Engineer: The target is ribose-5-phosphate isomerase from Rhabditida, possibly just one domain of it, and the binder is a nanobody.

Target sequence: MATRVTLEGAKRAAAFAAGERHVFSGCRLGVGSGSTAKYLVEFLEDRIKTGKLKDIVCVPTSFLTRKWLLDAGISVTNLEQNPELDVCIDGADEVDVNLNLIKGWWPL

Starting nanobody: QVQLVESGGALVQPGGSLRLSCAASGFTSPIVSARWYRQAPGKEREWVAGMFYATGRTSYEDSVKGRFTISRDDARNTVYLQMNSLKPEDTAVYYCNVNDTHAYWGQGTQVTVSS

Structure prediction before any mutation:
């Protein structure tokens, strides 16, 4: 039986794994709005701060995600200015590297 | 079953060129990204180059920018790394990775740059 701390740890580990697997320097990244999003932003902040990721620009799905990205010092844009995203990570296990879902769903 | 087979590594002199190939097979979904890594003796595997298939956007580790080029041949499910102006510090075993196959690594291909 998982505790709340164990469950949050699993979400954090999943977000970090998604980031490691799909995000590399130069990525134009869609960032979703769930609890995975806060851990994904933590991942991005750490890897950018340590120089392991460079030239990352994000499109958030919500104002809260946008705030987290801006507070972390991560470059933020929108689909109007950057219509070609390379990867979207939305939810704990949802990753879309084909952009099909973005064109029909992404609100910002 | 996912398989990644790297080839094209050789012994070359400084300033030389090599083209590495990565044959990818056993995928049940389309290839959407490709990356090259390298590992020198006693060091951890490090990212070298990547391509996002959705956009064709490529990016490179700073020490190889302008010298290395990642490309692909979708008909053959093959990823390439063209390496020009090779330096002794490029000596390593080179590995590719495709999509979310980080659980699967090939044997790698040895590149040695030495006089």

What does the site look like?

Analyst: With each chain numbered sequentially, not by an antibody scheme, the site covers target residues E20 to R28, running from a helix through a loop into a strand, plus K54 and E84 to V87. Binder R35, W47 and F52 gather around target F24, binder T55 and R57 engage target D86, and binder D62 forms a salt bridge with target K54. All structures and effects here come from comparing computed predictions, not from measurements.

Engineer: Is the binder mutant T55K a weaker or stronger partner for the target?

Analyst: Far weaker, the prediction says. In CDR2, T55 rests against target E84 and D86 and hydrogen-bonds to D86. Lysine might seem suited to those acids, yet the mutant has no reliable placement. Probably the short threonine fits where a long side chain cannot. The starting design remains the template, meaning the best so far, on which each mutant is built.

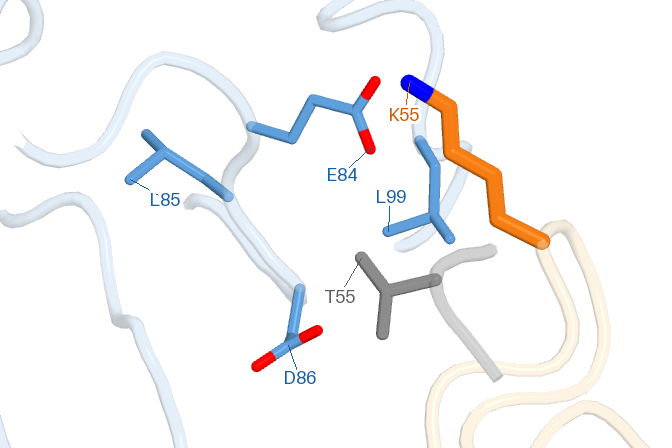
T55K near target E84, L85, D86 and L99, with the old side chain gray, the new one orange and target residues blue. In every panel, a dashed line is a polar contact in that particular model; a bond that most other predictions lack is treated as absent in the text.

Engineer: Does F52Y represent an improvement in binding?

Analyst: No, predicted binding is about the same. This CDR2 ring lies against target F24, C27, D86 and V87. Tyrosine keeps those contacts and adds hydrogen bonds to the backbone of target H22 and F24, which may only repay the cost of burying its hydroxyl. The template keeps F52.

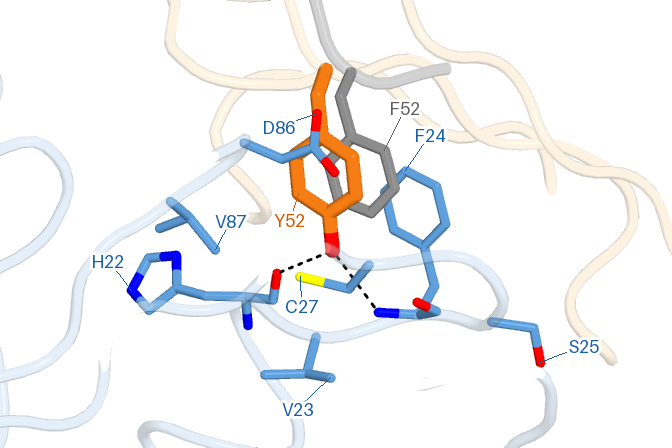
F52Y among target H22, F24, C27, D86 and V87.

Engineer: Is binding worse or better with D100K?

Analyst: Worse, as modelled. D100 in CDR3 only grazes target R21, whereas the lysine's backbone hydrogen-bonds to it. That added contact doesn't explain the loss, though a positive charge near an arginine may be unfavorable. D100 stays.

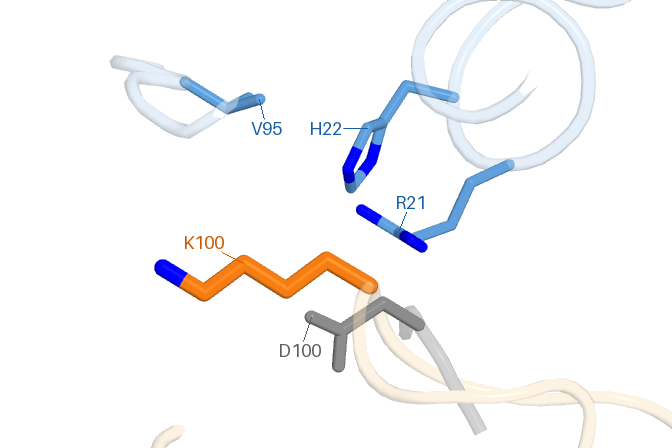
D100K with target R21, H22 and V95.

Engineer: Quick check on A54L: gain, loss, or wash?

Analyst: A predicted wash. A54 in CDR2 sits at the fringe of target D86 and V97, and leucine reaches target L99. That hydrophobic contact alone seems to add little, so the replacement is dropped.

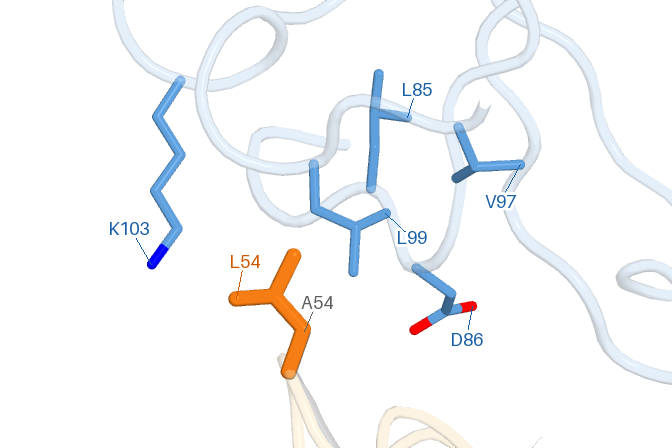
A54L beside target L85, D86, V97 and L99.

Engineer: Were the binder to carry H102G, how would it fare against the template?

Analyst: Better, by prediction. H102 in CDR3 brushes target E20, and glycine merely brushes target R21, but other contacts change. Binder N99 now hydrogen-bonds to the backbone of R21, binder T101 bonds to R21 through its own backbone, and binder S33 meets target F24, although binder F52 loses target V87. Glycine plausibly lets CDR3 settle against the helix. This mutant becomes the template.

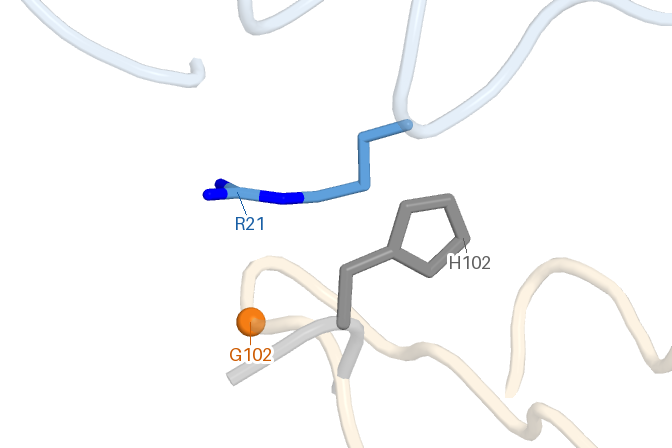
H102G near target R21, with the old binder laid onto the new pose.

Engineer: Does F52R make a weaker or stronger partner?

Analyst: A much weaker one, as computed. Phenylalanine nestles among target F24, C27 and D86, while arginine leaves the binder without a convincing docked position. Even with D86 nearby, this spot appears to need an aromatic ring more than a charge. The template is unchanged.

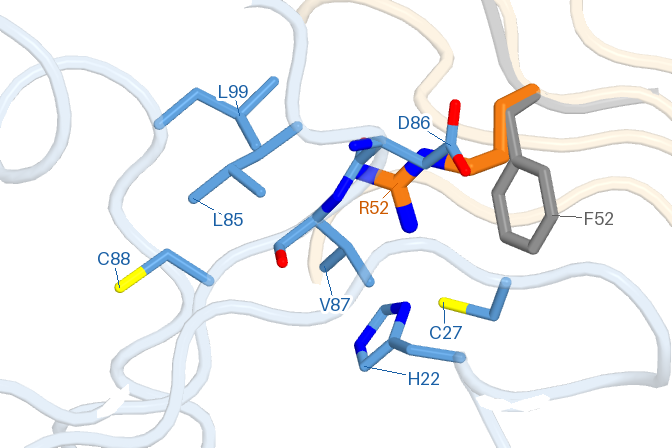
F52R laid onto the earlier design's pose, near target H22, C27, D86 and V87.

Engineer: Is T101G an improvement?

Analyst: No, a predicted regression. The backbone hydrogen bond from binder T101 to target R21 gives way to glancing contact with target R21 and H22. A glycine next to binder G102 may leave CDR3 too floppy to hold that bond. T101 stays.

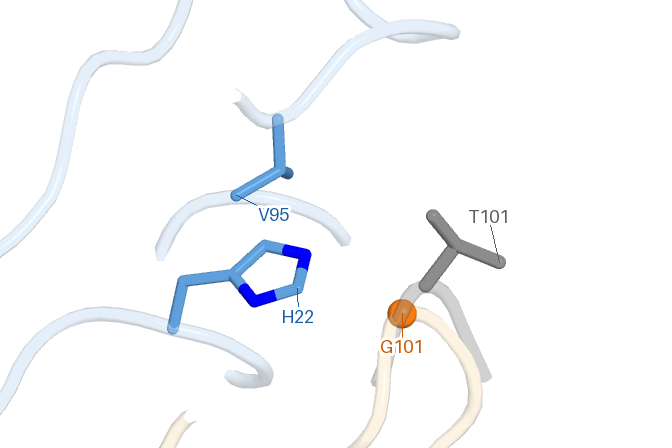
T101G with target H22 and V95.

Engineer: Is binding worse or better with G50M?

Analyst: Far worse in the prediction. G50 in CDR2 lies just within reach of target F24, and with methionine no dependable complex emerges. The absence of a side chain may be what leaves room for the target's ring. G50 stays.

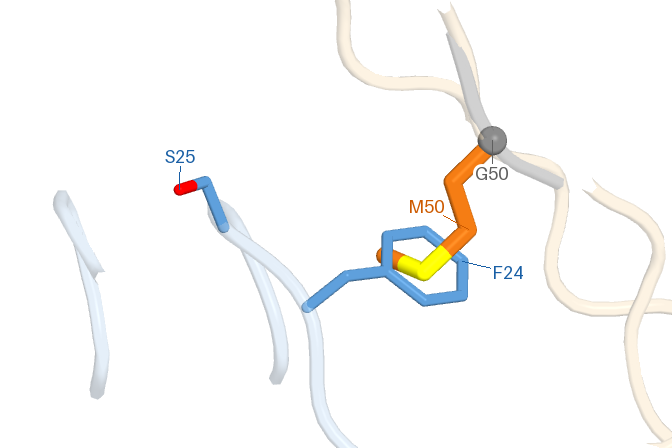
G50M laid onto the earlier design's pose, beside target F24 and S25.

Engineer: And M51I: gain, loss, or wash?

Analyst: A large computed loss. M51 in CDR2 hardly meets target F24, and isoleucine makes no consistent target contact. The binder shifts: its W47 and E61 meet target K54 and its R57 bonds to the backbone of target G26, while its S33 leaves target F24 and its R35 releases the backbone of target E20 and R21. Position 51 may act indirectly, by shaping CDR2. M51 stays.

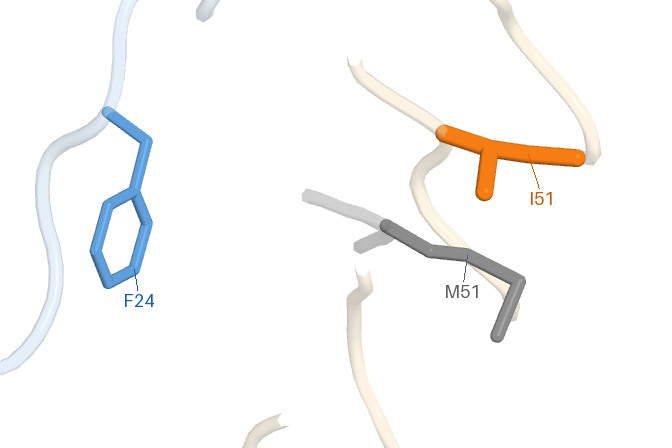
M51I with target F24.

Engineer: How would a binder carrying M51W fare?

Analyst: It is expected to do far worse than the template. Methionine's slight contact with target F24 is little to lose, yet the mutant cannot be placed with confidence. The contacts don't explain this, but both a branched and a bulky replacement could distort the loop. It is discarded.

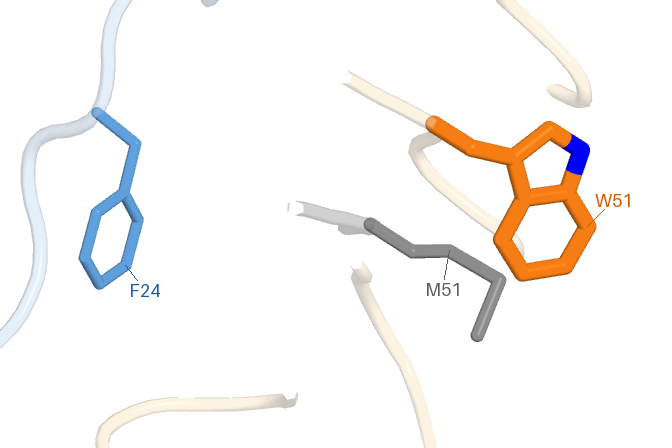
M51W with target F24.

Engineer: Is the N99M mutant a weaker or stronger partner?

Analyst: Much weaker, it appears from the model. N99 in CDR3 leans on target R21 and hydrogen-bonds to its backbone. Methionine's side chain cannot donate that bond, which may be why no credible binding arrangement remains. N99 is retained.

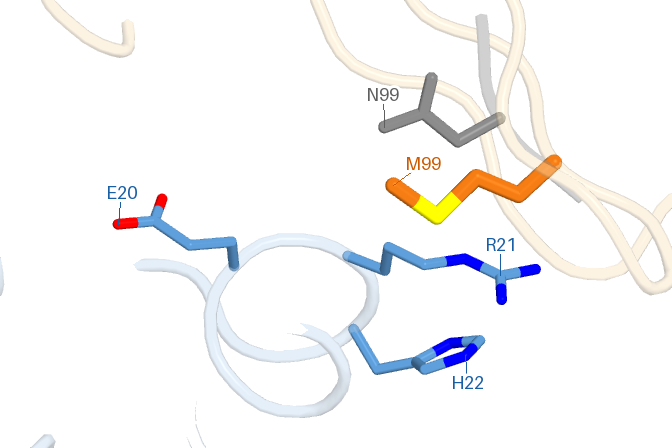
N99M beside target E20, R21 and H22.

Engineer: Does R35Q improve binding?

Analyst: No, it is computed to be neither better nor worse. R35 in CDR1 hydrogen-bonds to the backbone of target E20 and R21 and presses against target F24. Glutamine keeps only the F24 contact, and binder S33 loses its own. The lost interactions therefore look dispensable, though the template keeps R35.

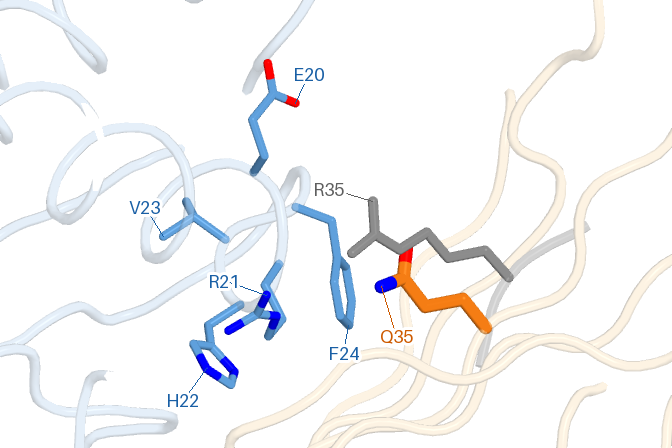
R35Q alongside target E20 through F24.

Engineer: Is binding worse or better with N99D?

Analyst: Predicted to be worse. Aspartate has asparagine's shape but lacks its donor group, and it only skims target R21. Binder S59 gains contact with target F24 and the backbone of binder D100 bonds to R21, but binder A103 loses R21 and binder R35 loses its bond to target E20. Together with N99M, this suggests the amide matters, and N99 stays.

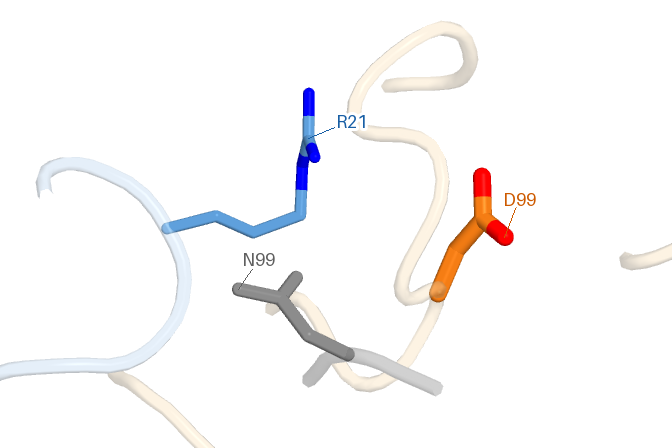
N99D beside target R21.

Engineer: Gain, loss, or wash for G50Q?

Analyst: A large modelled loss. Where glycine lightly touches target F24, glutamine hydrogen-bonds to the backbone of target S25, and the binder moves. Its R57 gains a bond to the backbone of target G26, its S33 loses F24, and its R35 lets go of target E20 and R21. The new bonds probably reflect a binder pushed out of its seat. The template stands.

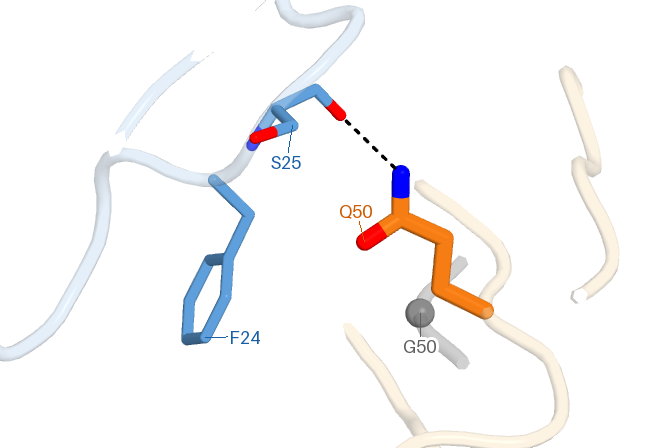
G50Q beside target F24 and S25.

Engineer: Were the binder to carry G50Y, how would it compare?

Analyst: Far worse, by prediction. An aromatic ring might be imagined stacking on target F24, which glycine scarcely reaches, but no trustworthy pose results. Methionine, glutamine and tyrosine differ chemically and all fare badly, pointing to a lack of space. G50 stays.

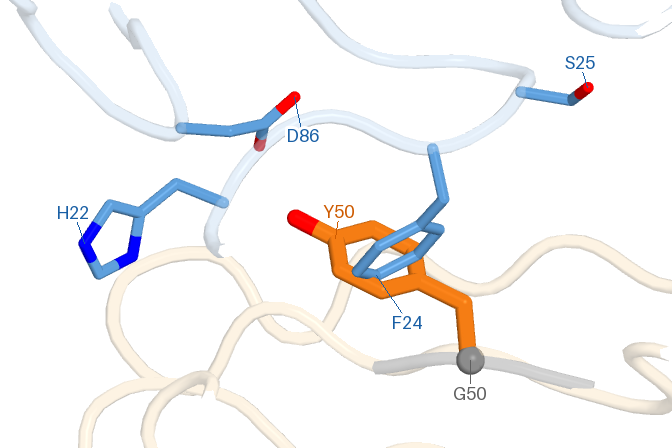
G50Y laid onto the earlier design's pose, near target H22, F24, S25 and D86.

Engineer: Is the A54R mutant a weaker or stronger partner?

Analyst: Stronger, as modelled. In this template, A54 makes only marginal contact with target L85, D86 and L99. Arginine lies along target V97 and L99 and hydrogen-bonds to the backbone of L85 and V97. Since leucine reaches L99 without benefit in the starting design, the extra reach and polar tip may be what count. A54R joins H102G in the template.

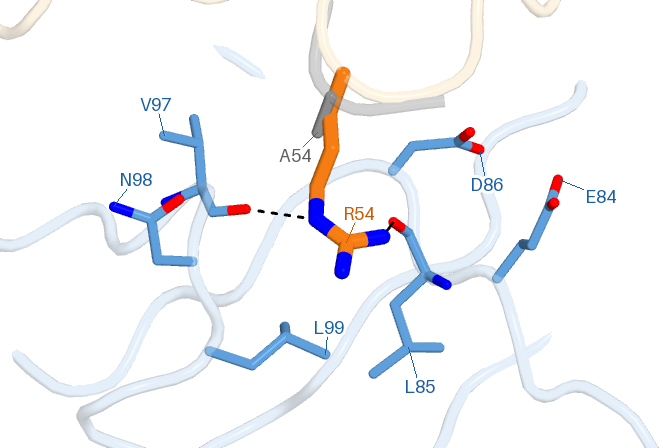
A54R among target L85, D86, V97 and L99.

Engineer: On this template, does F52Y represent an improvement?

Analyst: Yes, a predicted improvement. Tyrosine keeps the ring's contacts with target F24, C27 and D86, bonds to the backbone of target H22 and F24, and reaches target V87, while binder S33 slips off F24. The same hydrogen bonds bring no gain in the starting design, where phenylalanine already touches V87. Recovering that contact may help here, though the cause is uncertain. Y52 enters the template.

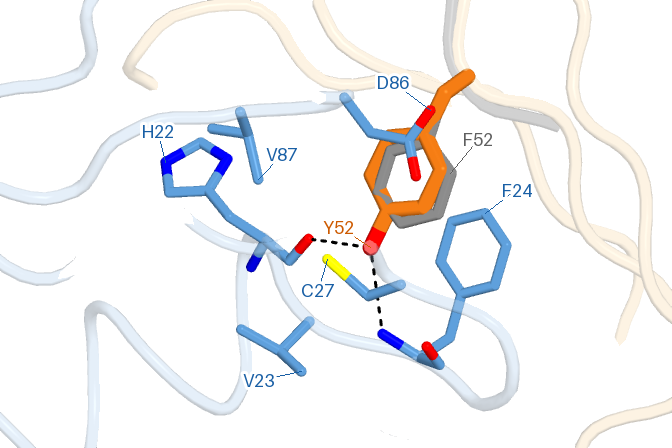
F52Y among target H22, F24, C27, D86 and V87.

Engineer: Is binding worse or better with T101D?

Analyst: Neither, it is essentially unchanged in the prediction. Threonine and aspartate both hydrogen-bond to target R21 through their backbone. Set beside T101G, this suggests that backbone shape matters more here than the particular side chain. T101 stays.

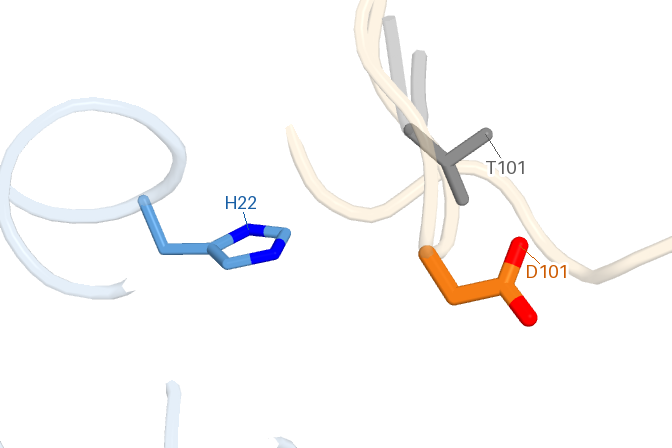
T101D with target H22.

Engineer: Which design is best overall?

Analyst: The one carrying H102G, A54R and F52Y. It is predicted to bind far better than the start, with a confidently modelled interface.

Final sequence: QVQLVESGGALVQPGGSLRLSCAASGFTSPIVSARWYRQAPGKEREWVAGMYYRTGRTSYEDSVKGRFTISRDDARNTVYLQMNSLKPEDTAVYYCNVNDTGAYWGQGTQVTVSS

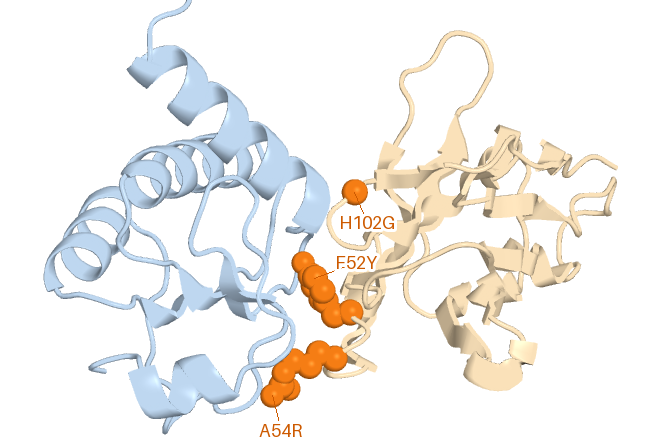
The whole final complex, with the target pale blue, the binder pale orange and the side chains that differ from the start as orange spheres.

Engineer: So what does this target want from a binder?

Analyst: The predictions favor close packing around target F24, supplied by binder R35, W47 and an aromatic ring at 52, preferably tyrosine in the final setting. Glutamine also serves at 35. Binder T55 and R57 hold target D86, binder S59 bonds to the backbone of target S25, and binder D62 pairs with target K54. Arginine is favored at binder position 54, although it is not among the final model's main contacts. In CDR3, N99, the backbone of T101 and A103 meet target R21, apparently helped by glycine at 102.

On the binder, the predictions disfavor large side chains at 50, isoleucine or tryptophan at 51, arginine at 52, lysine at 55 or 100, loss of the amide at 99, and glycine at 101. They seem to reward an added charge or hydrogen bond only where it fits the surrounding loops.